# Designing a minibinder for a PepSY domain-containing protein

A methionine lies on one of the target's strands, offering its flexible, oily side chain to a helix of the binder. The target is a PepSY domain-containing protein from Betaproteobacteria, and the binder is a 63-residue minibinder.

Target sequence: MQLFPRRWAWATMLALIAIPLAQAASTARVALKEVNAAAQKWQPDAVLTHVSTLSAKADGKANSWLYNFYSVKARKSAIVTARDIRVEIEPDVRTTSVDPIGEFIDSDKALEAARKHGLKANDSIAMGLTLMGKATSQPRMLWSISVMGESILSWSIDSKDGSLLHKGEVKLK

Starting binder: MRKKFKSFKNKAIISMLIGFVAIEYLFQKGIDGDESTVDIDEVPDEIFDEVYDEFKDVIEEFQ

All structures and binding effects here are computed, not measured. Each design mutates the working design, meaning the best binder so far, and is compared with it.

## Design 1

Imagine the starting binder with K11D and M16V. How does its affinity compare?

Result: Predicted affinity is far lower, so neither mutation stays. In helix 2, D11 only grazes target M148, against which lysine packed. V16 still meets target L54 and A126, but the binder's S15 loses its backbone hydrogen bond to target S146. Valine's branching may suit the helix poorly, though neither mutation is tested alone.

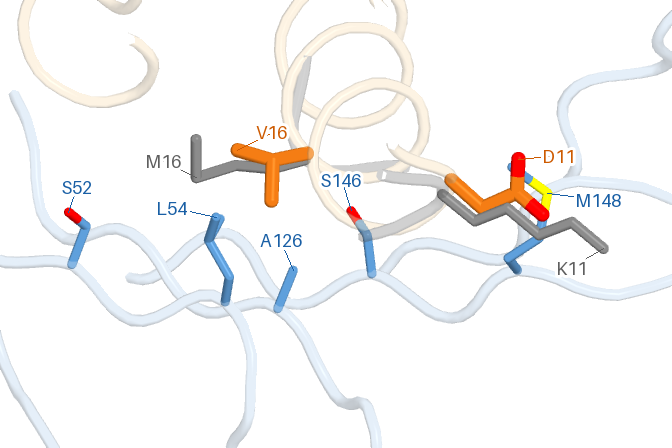
M16V and K11D near target L54, A126 and M148, with old side chains gray, new ones orange and target residues blue. Each close-up shows one of several predicted models, with close polar atoms joined by dashes; the discussion ignores those that don't recur across predictions.

## Design 2

Would skipping F55N mean missing a better binder?

Result: No, predicted binding is about the same, and F55 stays. This helix 3 position trades packing against target H50 and T130 for a hydrogen bond to H50, which may offset the loss.

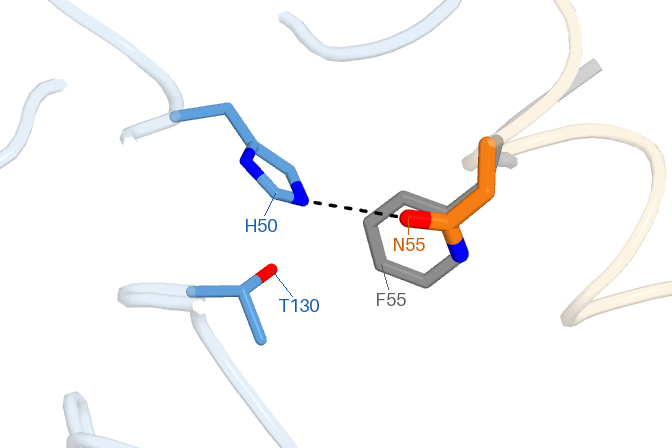
F55N beside target H50 and T130.

## Design 3

A colleague thinks F27Y, D53K and E54D together weaken binding. Do the predictions agree?

Result: Yes, predicted binding weakens, and the set is dropped. In helix 2, Y27 keeps target G133 and R140 but loses M132, L142 and H166. In helix 3, the shorter D54 loses the salt bridge to target K134, while position 53 remains peripheral. Either loss could matter.

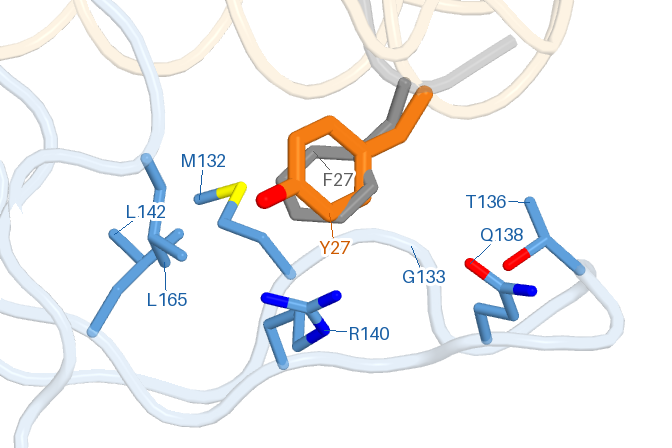
F27Y among target M132, G133, R140 and L142.

## Design 4

If D34F, S36E and E61R are the only differences, does binding stay the same?

Result: Yes, modelled binding is similar, and none is kept. The loop's F34 reaches target L164, and E36 preserves backbone pairing with target K167 and E169. In helix 3, R61 turns a like-charge encounter with target E90 into a salt bridge. The contacts do not explain the lack of gain.

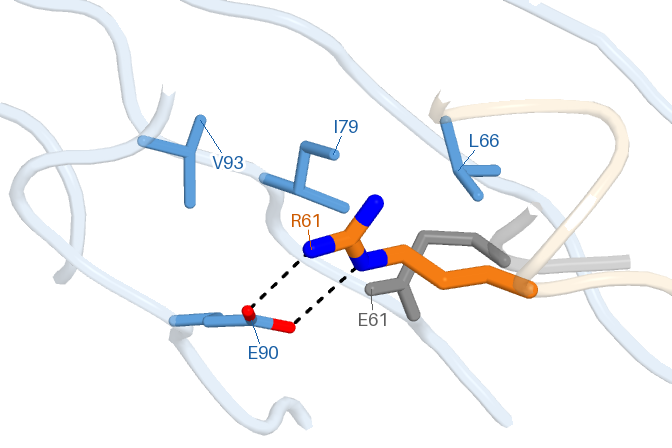
E61R near target L66, I79 and E90.

## Design 5

Is N10W with S15Q a gain, a loss or neutral?

Result: A predicted loss, so both are discarded. The loop's W10 finds no stable partner. In helix 2, Q15 adds hydrogen bonds to the target backbone at S124 and S146 but leaves target I152, and the binder's I14 loses target M148. Glutamine may be too long for this spot.

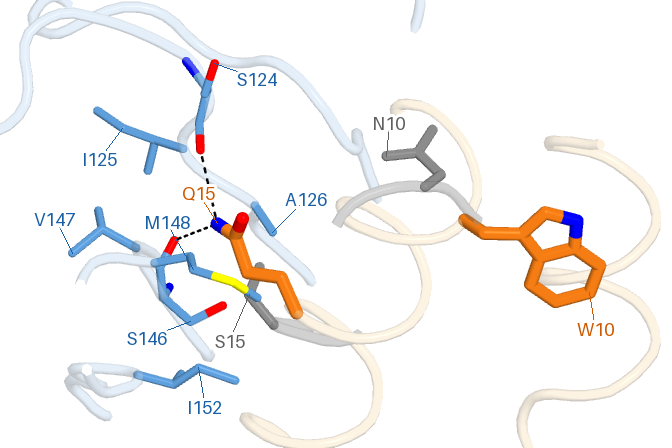
S15Q and N10W, with target S124, S146, M148 and I152.

## Design 6

Picture a version carrying E24D, E54H and F62W. How does its affinity compare?

Result: Computed affinity is lower, and the working design stands. D24 in helix 2 swaps a hydrogen bond to target G133 for contact with M132. In helix 3, H54 gains hydrogen bonds but gives up the salt bridge to target K134, while W62 spreads onto target S64 and W65. The additions apparently fail to repay the losses.

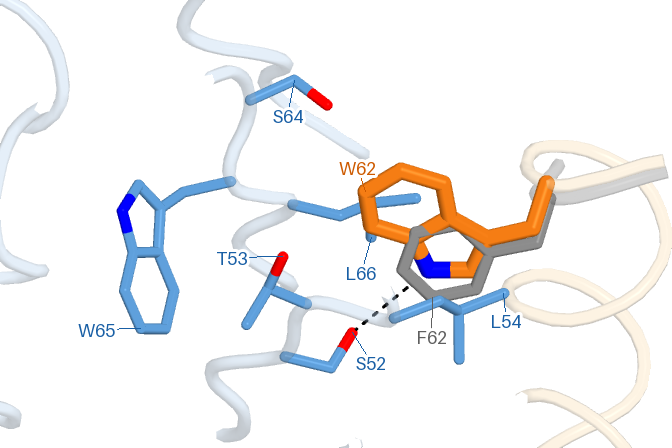
F62W among target S52, L54, W65 and L66.

## Design 7

Would leaving out F20Y overlook a better binder?

Result: Yes, predicted binding is far stronger, and F20Y joins the working design. The helix 2 ring still rests against target G128, T130, M132 and S144, while its new hydroxyl hydrogen-bonds to target H50. Satisfying a polar partner without sacrificing packing probably explains the gain. The binder's D57 also picks up target T96.

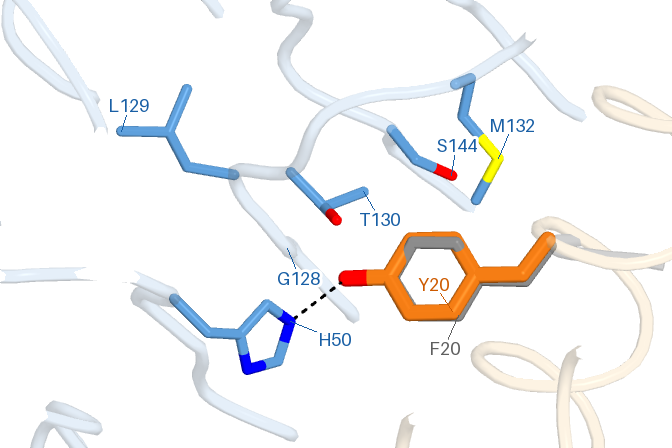
F20Y with target H50, T130, M132 and S144.

## Design 8

A colleague expects poorer binding from I13L, S15A and D57S. Is that borne out?

Result: No, modelled binding is stronger, and all three carry forward. In helix 2, L13 maintains contact with target L54, and A15 now nestles against target S146 while keeping its backbone hydrogen bond. In helix 3, S57 exchanges a salt bridge with target R94 for a hydrogen bond to N68. No single mutation can claim the credit.

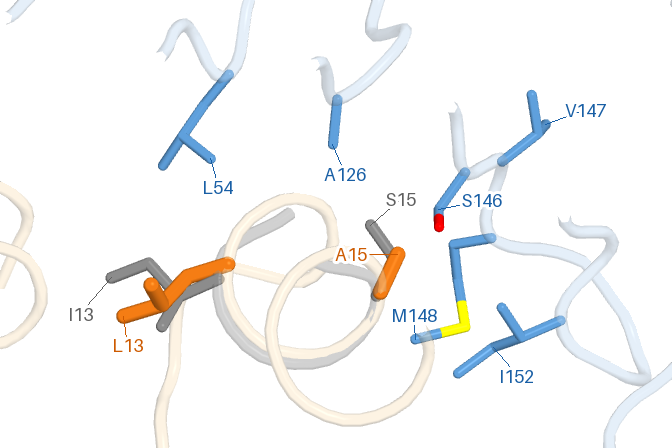
S15A and I13L near target L54, S146, M148 and I152.

## Design 9

With only L13F, I23P and K56Y changed, does binding hold steady?

Result: No, predicted binding falls sharply, and none is kept. P23 loses isoleucine's packing against target M132, L142 and S144, and a mid-helix proline may distort helix 2. F13 still contacts target L54 and Y56 hydrogen-bonds to target R94, leaving proline the likeliest, though unproven, cause.

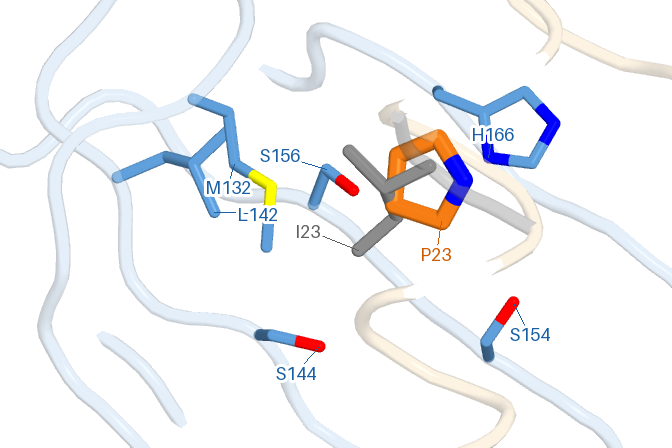
I23P facing target M132, L142 and S144.

## Design 10

How would you label F27M with F62Y: gain, loss or neutral?

Result: Neutral in the prediction, so both phenylalanines stay. M27 holds target M132, G133 and R140, trading L142 for P139. Y62 hydrogen-bonds to target S52 and still covers L54 and L66. Both seem to do much the same job as before.

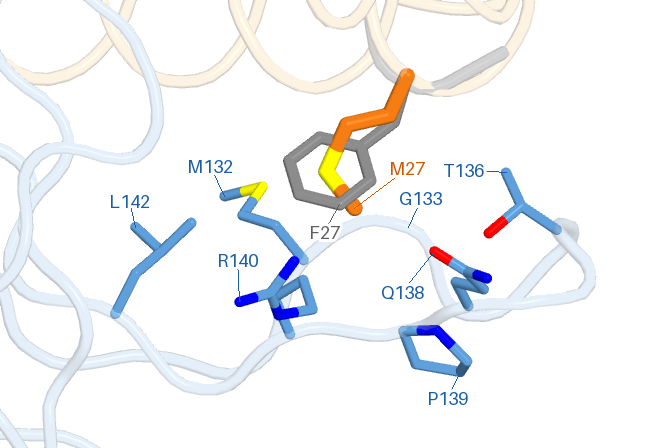
F27M near target M132, P139, R140 and L142.

## Design 11

Suppose the binder differs only by K11P and D32F. What happens to affinity?

Result: Predicted affinity rises, and both enter the working design. D32 had no lasting contact, whereas F32 reaches from its loop to target S156, L165 and H166. P11 retains target M148, near the start of helix 2, where proline is easier to accommodate. Burying the new ring plausibly helps, but the mutations are not separated.

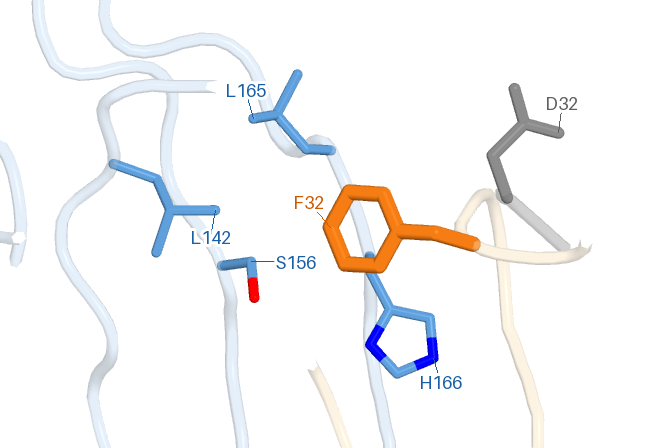
D32F beside target S156, L165 and H166.

## Design 12

Would passing over P11D, A15S and G33A cost us a better binder?

Result: No, expected binding is about the same, and none is adopted. D11 contacts target M148, S15 adds a side-chain hydrogen bond to target S146, and the loop's A33 stays marginal. Tolerance of aspartate here points toward valine as the trouble in design 1, although the backgrounds differ.

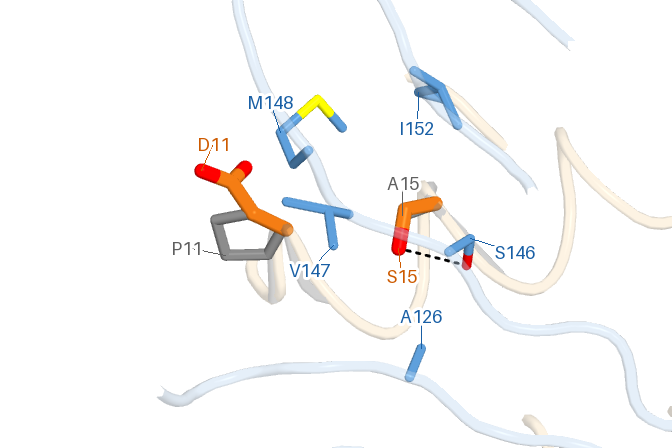
A15S and P11D near target S146, M148 and I152.

## Design 13

A colleague believes A15P weakens binding. Does it?

Result: No, computed binding is comparable, and A15 stays. Proline keeps the backbone hydrogen bond to target S146 and packing with M148, though it loses I152. This position, early in helix 2, appears to accept several compact residues.

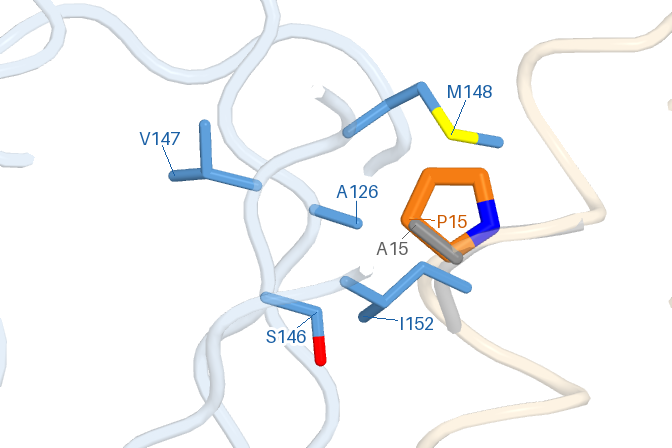
A15P beside target S146, M148 and I152.

## Design 14

If E61R is the sole difference, is binding unchanged?

Result: Yes, predicted binding is roughly unchanged, so E61 remains. Both side chains lie against target L66 and I79, and arginine again pairs with target E90. Competition from water may make this salt bridge worth little.

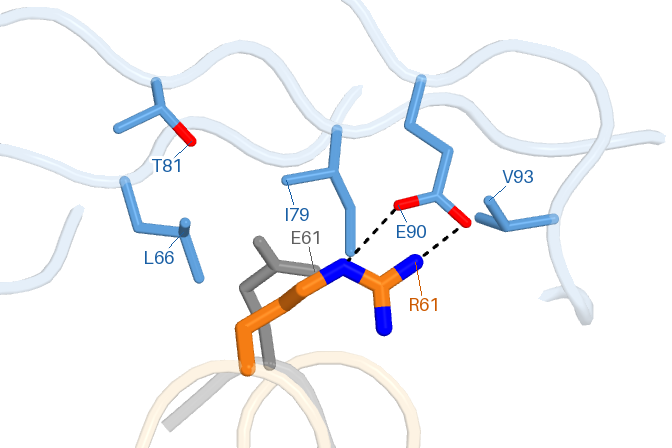
E61R with target L66, I79 and E90.

## Design 15

Does L26S with F32W count as a gain, a loss or neutral?

Result: A modelled loss, and both are dropped. W32 leaves the patch at target S156, L165 and H166 for Q138 and R140, perhaps because it is too large. S26 in helix 2 still touches target H166 but offers less nonpolar surface, so either mutation could be responsible.

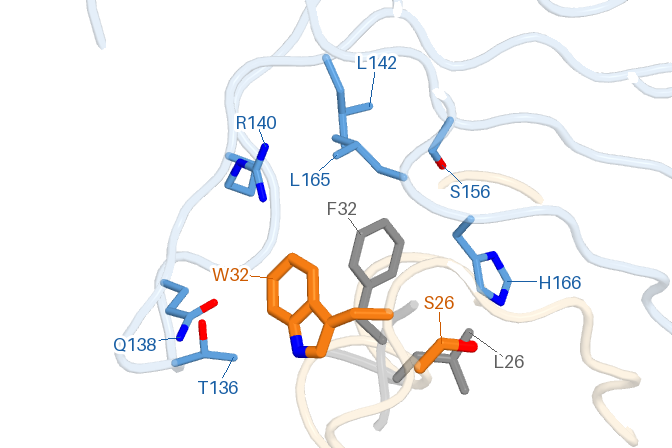
F32W and L26S near target Q138, R140, L165 and H166.

## Design 16

Imagine changing only M16L. How does affinity compare?

Result: Predicted affinity is comparable, and M16 stays. Leucine keeps target L54 and adds A126. Valine touched both too, so leucine's better fit to a helix may be what distinguishes them.

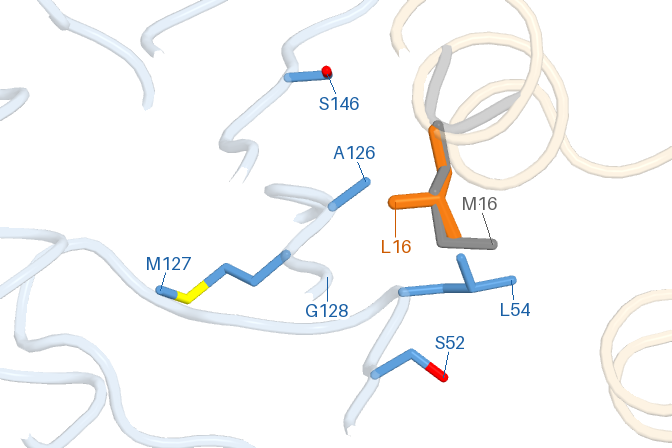
M16L beside target L54 and A126.

## Design 17

Would omitting E54K mean missing stronger binding?

Result: No, computed binding is similar, and E54 stays. Lysine loses the salt bridge to target K134 but removes the like-charge pairing with D99 and hydrogen-bonds to target T130 and L131. Backbone pairing with target S97 persists, and the other changes may cancel.

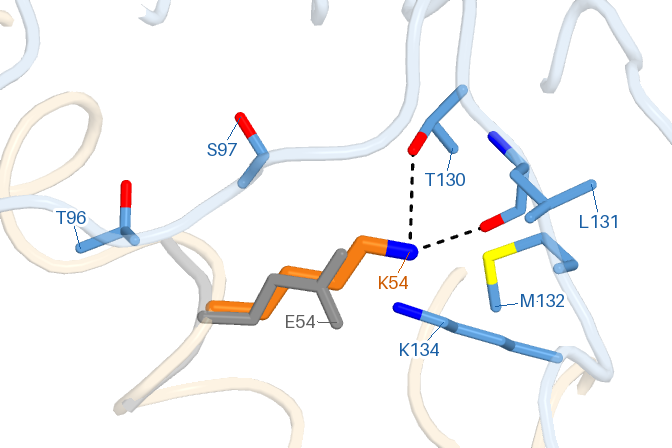
E54K among target S97, T130, L131 and K134.

## The final design

Design 11 is the best overall, carrying K11P, I13L, S15A, F20Y, D32F and D57S. It is predicted to bind far better than the start, with a confidently modelled interface.

Final sequence: MRKKFKSFKNPALIAMLIGYVAIEYLFQKGIFGDESTVDIDEVPDEIFDEVYDEFKSVIEEFQ

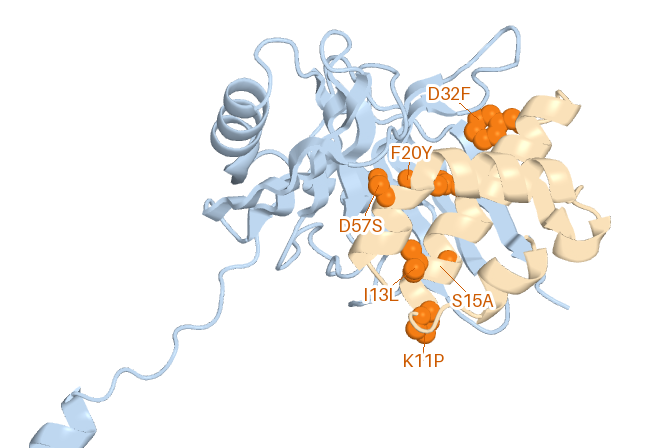
The final complex, with the target pale blue, the binder pale orange and mutated side chains as orange spheres.

## What this target wants

The predictions favor a largely nonpolar helix 2 laid across target L54, M132, M148 and I152. The clearest preference is tyrosine at binder position 20, combining ring packing with a hydrogen bond to target H50. Less directly, they favor a compact residue at 15, methionine or leucine at 16, isoleucine at 23, phenylalanine or methionine at 27, and phenylalanine at 32.

Binder residues 34 to 40 pair through their backbone with the target strand from L165 to K171, while helix 3 covers target L54 and L66 with an aromatic ring at 62. Reversing the charge at binder position 54 or 61 brings no predicted benefit.

The predictions argue against proline at 23, valine at 16, glutamine at 15, tyrosine at 27 and tryptophan at 32 or 62, although each appears only alongside other mutations.